# Editing a minibinder against aq_1421

The surface covered by this 78-residue minibinder is mostly helical, with hydrophobic patches, two histidines, a cluster of charged side chains and an adjoining loop. It belongs to aq_1421, a putative sulfur carrier protein from Aquifex aeolicus. All structures and effects on binding described here were computed, not measured.

Target sequence: MENVKEDRTLDLSGLSCPLPVVMTSETMRKMEEGQVLKVISTDPGFERDIWSWAKQSGNILLKVEKEDGKTIAYIKKASEAHEPSLWYWIKFHSLGVKLHIRQFCIQINPFVKKPTHFITFSAISEGTRAEKELKKLGEKDAVLIPIPDEIDPRCGVVLAVHGEKKAREIYEKLKDMDIAVEAIYEKKGKEYERVYP

Starting binder: MSEEEIIVRILRILMRIDLKLYRMVFSGIFLIHYALAREKGDPTDEDLEEAIEILRNKEPTDEEIERFYRFLLKIRRR

This is the structural model for those sequences.
Amino acid sequence: MENVKEDRTLDLSGLSCPLPVVMTSETMRKMEEGQVLKVISTDPGFERDIWSWAKQSGNILLKVEKEDGKTIAYIKKASEAHEPSLWYWIKFHSLGVKLHIRQFCIQINPFVKKPTHFITFSAISEGTRAEKELKKLGEKDAVLIPIPDEIDPRCGVVLAVHGEKKAREIYEKLKDMDIAVEAIYEKKGKEYERVYP
Amino acid sequence: MSEEEIIVRILRILMRIDLKLYRMVFSGIFLIHYALAREKGDPTDEDLEEAIEILRNKEPTDEEIERFYRFLLKIRRR
Repeated sequence: MENVKEDRTLDLSGLSCPLPVVMTSETMRKMEEGQVLKVISTDPGFERDIWSWAKQSGNILLKVEKEDGKTIAYIKKASEAHEPSLWYWIKFHSLGVKLHIRQFCIQINPFVKKPTHFITFSAISEGTRAEKELKKLGEKDAVLIPIPDEIDPRCGVVLAVHGEKKAREIYEKLKDMDIAVEAIYEKKGKEYERVYP
Repeated sequence: MSEEEIIVRILRILMRIDLKLYRMVFSGIFLIHYALAREKGDPTDEDLEEAIEILRNKEPTDEEIERFYRFLLKIRRR
């Protein structure tokens, strides 16, 4: 798609996840089949988020360009597209609030041992599924929190664990359950290093 | 205490705790009001553009938070 002519432009620069995808979704809901929306975002995770949204909604991601810290996406309204409801996005924010509060509580409590290893997932739903399944198994050492920006500046979650050995055990257990785990990161000061696989 | 005063105080506390938490709550409040406004009729493109400008402000003043709340009331009352 060398030359794409948009019907509408939406500049979402400065907005943080999930707002760029939410606003895209709401704008697309009002658009007619075949119309093209050009979306501009400065959120580092937007390309991955918009790709996932397009797949979920059935809309067609024609082209993604990156220019001067901006991501520009062209999305075509599909005939049988269905955009998530606003109540879905409200529930998404509720999860985000819960996990950010959890992370804050871990950080400020001097009596809580800080986690050292972080398991990443291909999607937020895989992470929430992982937490649910581990809870059924009585696992108490893995806690779901928002993905640190230093690992990936996107809307995402990780399982926080104490120690590499435990993290590897949990990773393989989740993999055996067909949960889409990606990697394990180790926190080294302010940086995170991929250590498995 | 008015709903507006409660919202401003909560947002101020959240800004001191964690900016990401603040942003999630700020945008969540917007989405709830926008969803309610949509049930009565779709907000206009101008409403959406104004919302984007307000939400882009990462560290609003008390006055800007009050403007945000008045905007939410405006879109709900149509």

The binder's second helix supplied most of the contacts. Each mutant was made from, and compared with, the best design so far, called the working design.

## 1. M24N+L48A

With M24N+L48A, the target was predicted to be held more weakly. Asparagine kept methionine's contacts with target H93 and G96, but alanine, in helix 3, hardly reached target M23, which leucine had covered. Lost hydrophobic packing was a plausible cause, though neither edit was tested alone.

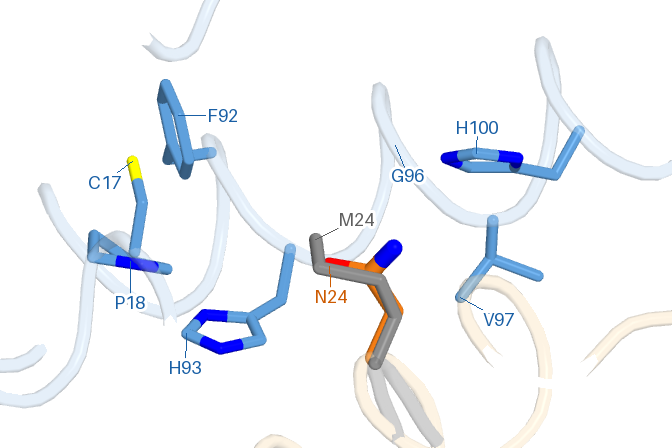
M24N near target H93 and G96, with the old side chain gray, the new one orange and target residues blue. In every panel, a dashed line is a polar contact in that particular model; the text goes by what most predictions agree on, which may be fewer bonds.

## 2. D42E

D42E was expected to make binding neither stronger nor weaker. The longer loop residue kept the salt bridge to target R29 and the contact with K30, while approaching the like charge of target E26. Aspartate stayed.

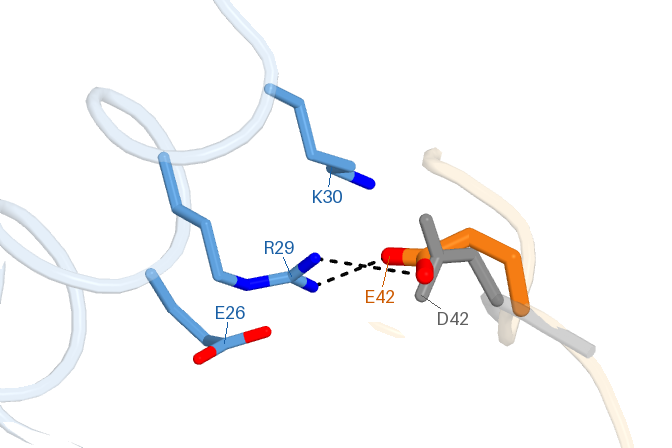
D42E beside target E26, R29 and K30.

## 3. M24K

M24K rendered the binder more potent in the prediction. Methionine had rested against target H93 and G96. Lysine hydrogen-bonded to the backbone of target C17, made a backbone hydrogen bond with H93 and lay against H100. This helix 2 site apparently suited a long chain with a positive tip, and K24 entered the working design.

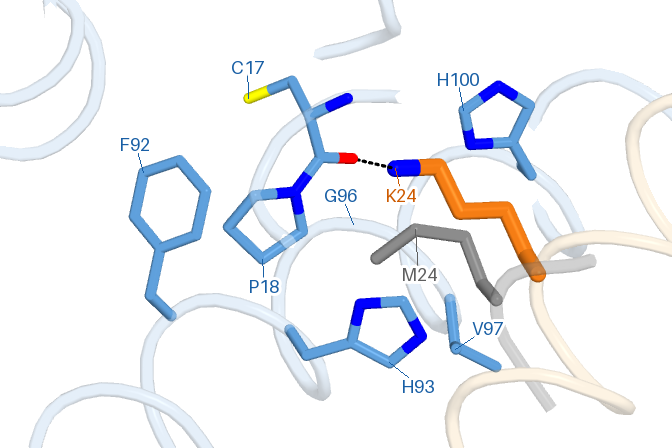
M24K among target C17, H93, G96 and H100.

## 4. K24Y+I52Y

K24Y+I52Y was predicted to underperform the working design. Y24 touched target F92, H93, G96 and H100 but gave up lysine's hydrogen bonds, while Y52 added target L15 to its contacts with L12 and M23. The extra aromatic packing may not have repaid the lost polar interactions.

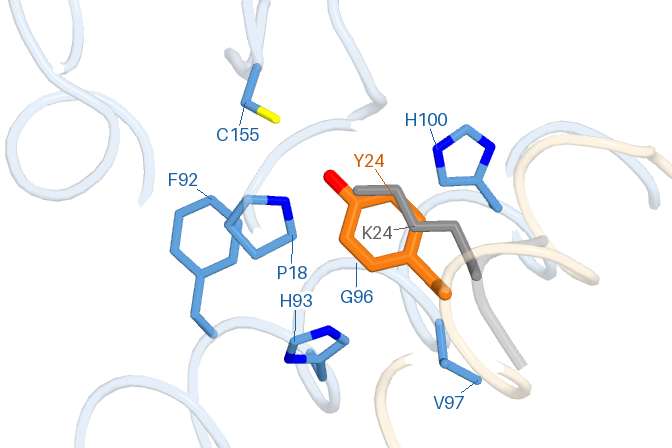
K24Y near target F92, H93, G96 and H100.

## 5. K24Q+L31V

The computed outcome for K24Q+L31V was a loss. Glutamine touched target G96 and H100 without lysine's hydrogen bonds, and the shorter valine exchanged target L19 for W89 while keeping H93. Either edit could have been responsible.

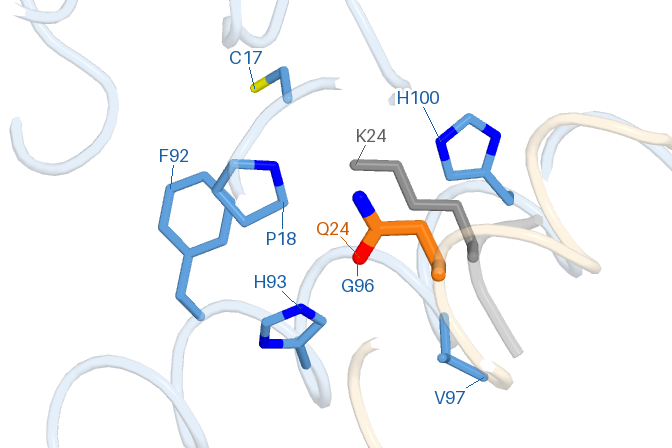
K24Q near target C17, H93, G96 and H100.

## 6. L19R+S27T

In modelled binding, L19R+S27T was slightly superior to the working design. Binder position 19 had no consistent target contact before or after. Threonine kept serine's contact with target L19 and added H93, perhaps through its extra methyl group. Both edits were carried forward, although binder K24 lost its bond to target C17.

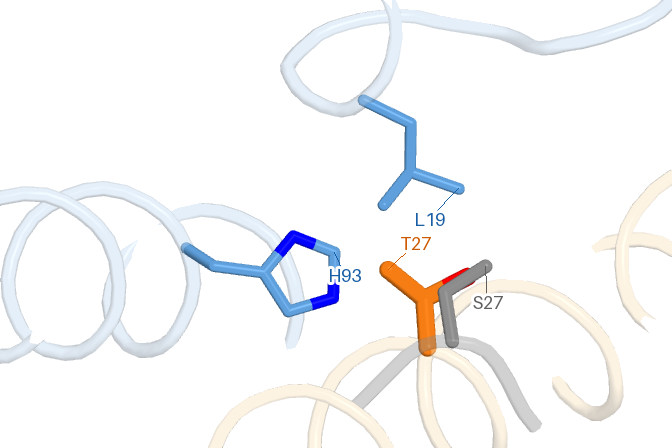
S27T beside target L19 and H93.

## 7. A35Y+D42W

Adopting A35Y+D42W was predicted to loosen the hold on the target. Tyrosine touched target L86 and I90 where alanine had touched L86 and W87. Tryptophan lay against target E26 and K30 but could not replace aspartate's salt bridge to R29, one possible source of the decline.

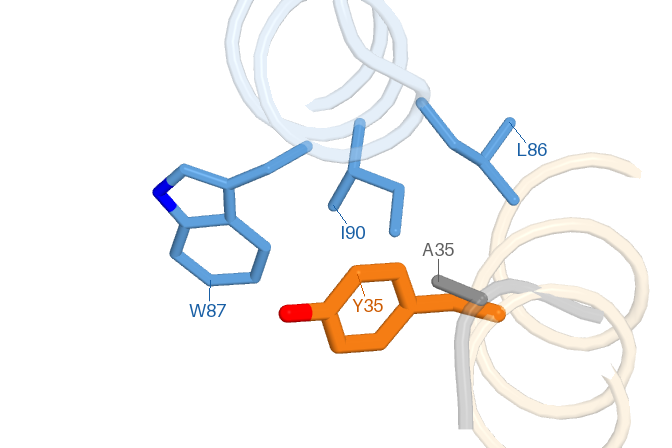
A35Y beside target L86, W87 and I90.

## 8. D18P+K24E

There was reason to expect weaker binding from D18P+K24E. Proline removed a loop contact with target F104. Glutamate reversed the charge at position 24 and stopped packing against target H93, though the backbone hydrogen bond survived. Binder K20 also lost its salt bridge to target D149, leaving several possible causes.

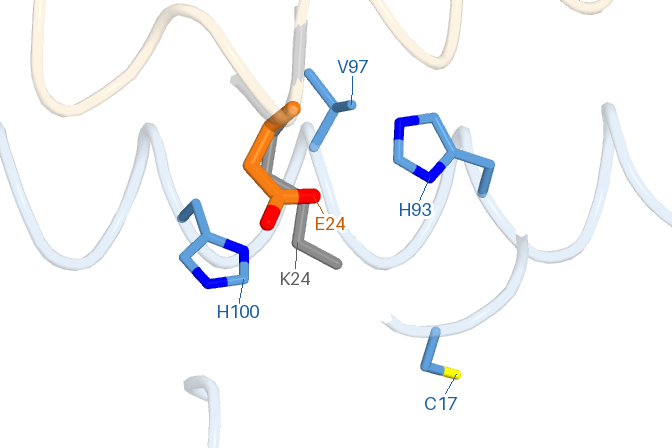
K24E near target C17, H93, V97 and H100.

## 9. Y22M+F26R

Y22M+F26R made the binder more potent, as modelled. Neither helix 2 position had a lasting target contact before or after, so direct contacts did not explain the gain. Elsewhere, binder K20, L31 and L36 picked up target H100, V22 and W87, respectively, which may reflect a subtle resettling of the helix. Both edits joined the working design.

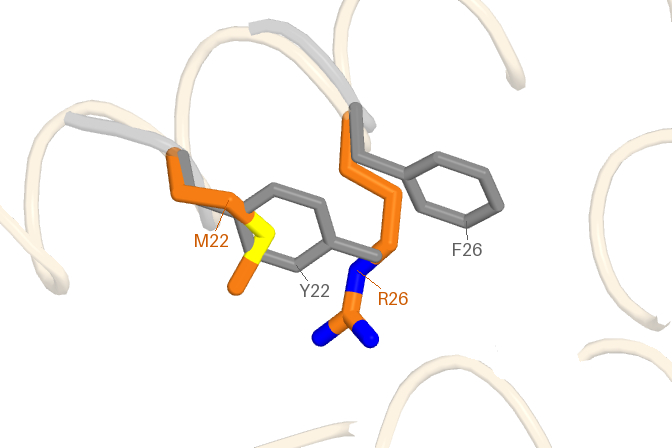
Y22M+F26R, with no target residue close enough to be drawn.

## 10. T27Q+P60L

On assessment, T27Q+P60L fell short of the working design in predicted binding. Glutamine kept threonine's contacts with target L19 and H93 and added a hydrogen bond to the C17 backbone. Loop position 60 still had no regular partner. Binder K24 stopped packing against target H93 and H100, so the new bond may have come at a neighbor's expense.

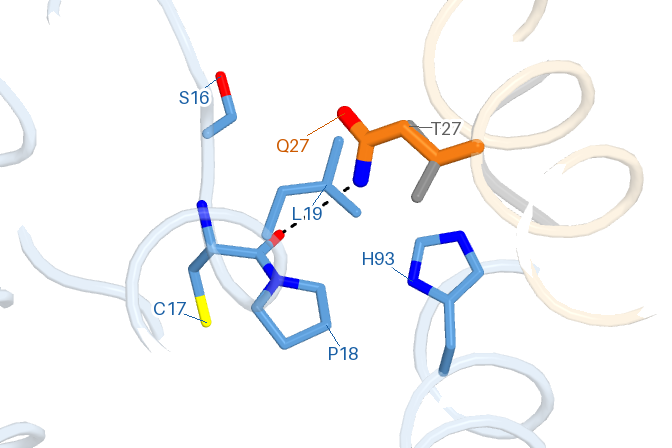
T27Q near target C17, L19 and H93.

## 11. I17L+Y34H

The predicted result for I17L+Y34H was a wash. Leucine, in helix 1, met target F104 as isoleucine had. Histidine kept tyrosine's contact with target L86 and replaced packing against E26 with a hydrogen bond. Both seemed adequate substitutes, but neither was kept.

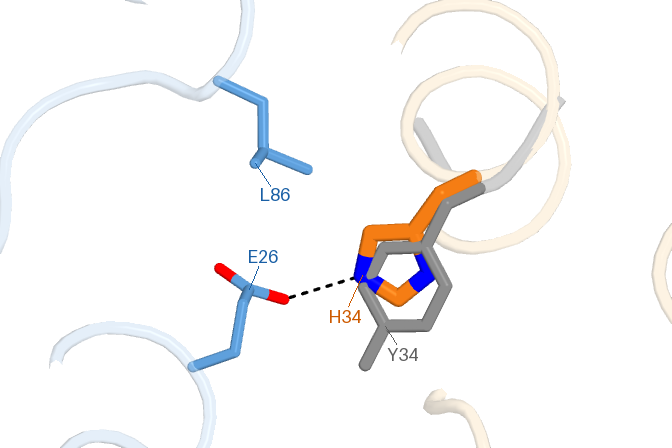
Y34H beside target E26 and L86.

## 12. L48F

L48F left computed binding on par with the working design. Phenylalanine retained target M23 and also reached E26, while binder D45 lost its salt bridge to target R8. The site appeared to accept a larger hydrophobic group without rewarding it, and leucine stayed.

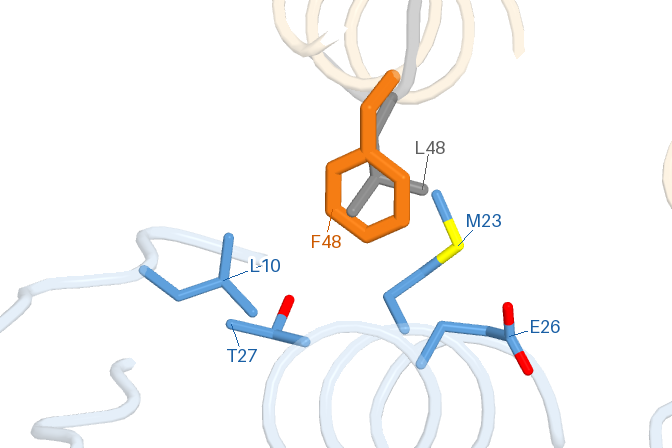
L48F near target L10, M23, E26 and T27.

## 13. I17Y+R38Q

With I17Y+R38Q, the target was predicted to be held far more weakly. Tyrosine lost isoleucine's contact with target F104. Binder R38, in helix 2, had lain against target E26, R29 and L86 and formed a salt bridge with E26, whereas glutamine offered only a hydrogen bond to E26. Both losses could have mattered.

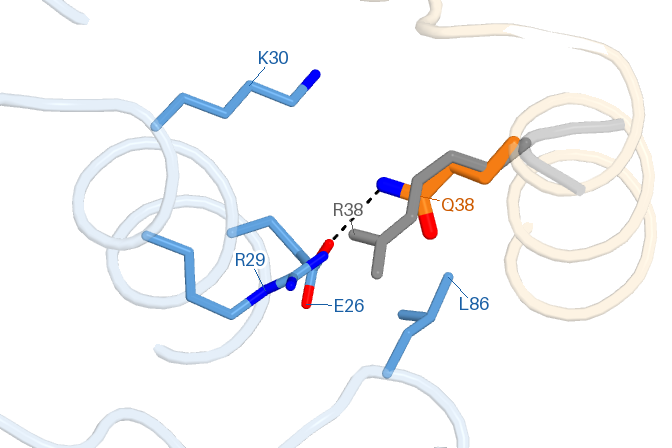
R38Q among target E26, R29, K30 and L86.

## 14. D18R+K24M

D18R+K24M was expected to weaken binding. Arginine lost aspartate's contact with target F104, and the salt bridge from binder K20 to target D149 disappeared. Methionine added target G96 and V97 to lysine's contacts, but once again broader packing at position 24 did not come with a better result.

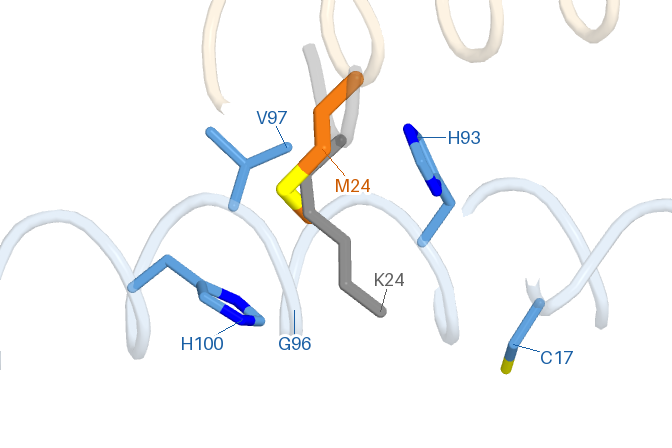
K24M near target H93, G96, V97 and H100.

## 15. R38E+D42W

R38E+D42W rendered the modelled binder less potent. Glutamate still touched target L86 but put a negative charge beside E26, and tryptophan retained only target K30. The salt bridges to target E26 and R29 were both gone, suggesting that this patch needed matching charges.

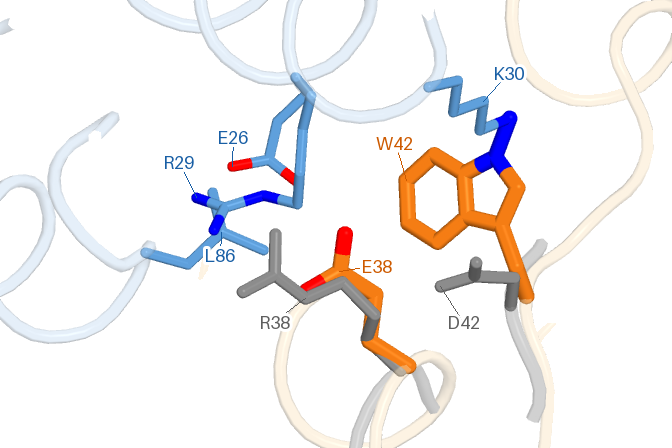
R38E+D42W near target E26, R29, K30 and L86.

## 16. R38D+L55Y

R38D+L55Y was computed to underperform the working design by a wide margin. The short, acidic aspartate held none of arginine's contacts. Tyrosine, in helix 3, kept target L19, added L15 and hydrogen-bonded to S16. The binder also shifted on the target, so the damage may have extended beyond either site.

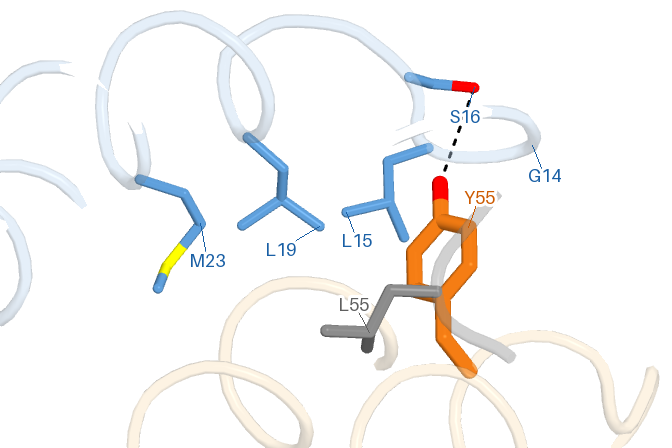
L55Y near target L15, S16 and L19.

## 17. V8I+D45E

V8I+D45E brought neither gain nor loss in predicted binding. Binder position 8 made no persistent target contact in either form. Glutamate, in helix 3, kept aspartate's salt bridge to target R8 but not the one to K30, which therefore seemed dispensable. The working design was unchanged.

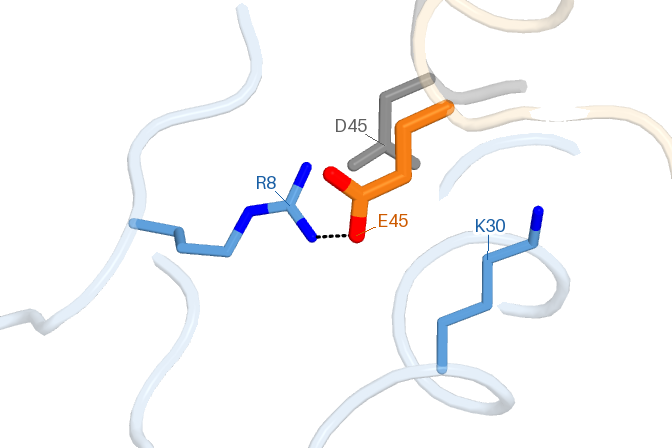
D45E beside target R8 and K30.

## 18. R38N

In expected binding, R38N was far inferior to the working design. Asparagine touched target L86 and hydrogen-bonded to K30, but lost the salt bridge to E26 and the packing against E26 and R29. This lone edit isolated the value of R38, which probably lay in its combination of reach and positive charge.

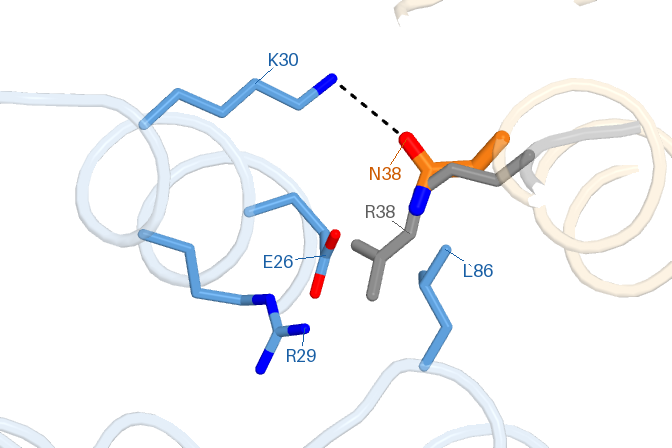
R38N among target E26, R29, K30 and L86.

## 19. A35Y+R38N

A35Y+R38N was predicted to weaken the hold on the target. Tyrosine added target I90 to alanine's contacts with L86 and W87, while asparagine kept only target L86. The decline was milder than with R38N alone, so tyrosine may have partly compensated.

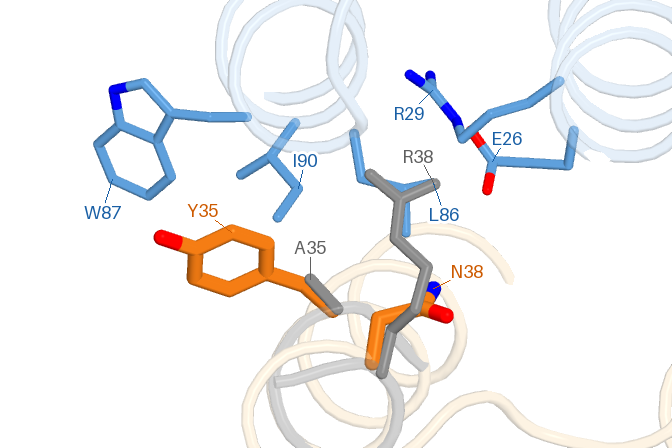
A35Y+R38N near target E26, R29, L86, W87 and I90.

## The final design

The best design was mutant 9, which carried L19R+Y22M+M24K+F26R+S27T relative to the start. It was predicted to bind far better than the starting binder, and its interface was modelled with confidence.

Final sequence: MSEEEIIVRILRILMRIDRKLMRKVRTGIFLIHYALAREKGDPTDEDLEEAIEILRNKEPTDEEIERFYRFLLKIRRR

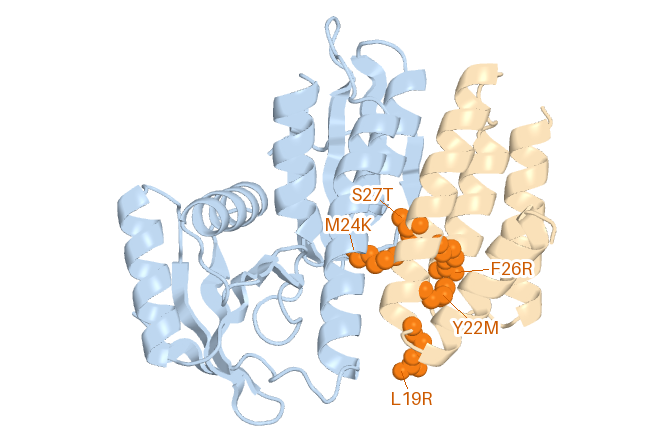
The final complex, with the target pale blue, the binder pale orange and side chains that differ from the start as orange spheres.

## What this target wants

The predictions favor two long, positive side chains on binder helix 2: arginine at 38, paired with target E26, and lysine at 24, against target H93 and H100. Every mutant that replaced either fared worse, and single edits support both choices.

Between them, binder T27, F30, L31, I32 and A35 cover a largely hydrophobic surface that includes target L19, V22, M23, L86, W87 and I90. Nonpolar residues at binder positions 17, 21, 48, 52 and 55 extend that packing, and acids at 42 and 45 meet target R29 and R8. Similar side chains were tolerated at binder positions 17, 34, 42, 45 and 48. Positions without target contacts also deserve attention, since Y22M+F26R helped as a pair.

The predictions argue most strongly against a shorter neutral or acidic residue at binder position 38. Paired edits also caution, less conclusively, against tryptophan at 42, alanine at 48 and replacing D18. Extra contacts from a bulkier side chain were not enough to improve predicted binding when established polar interactions were lost.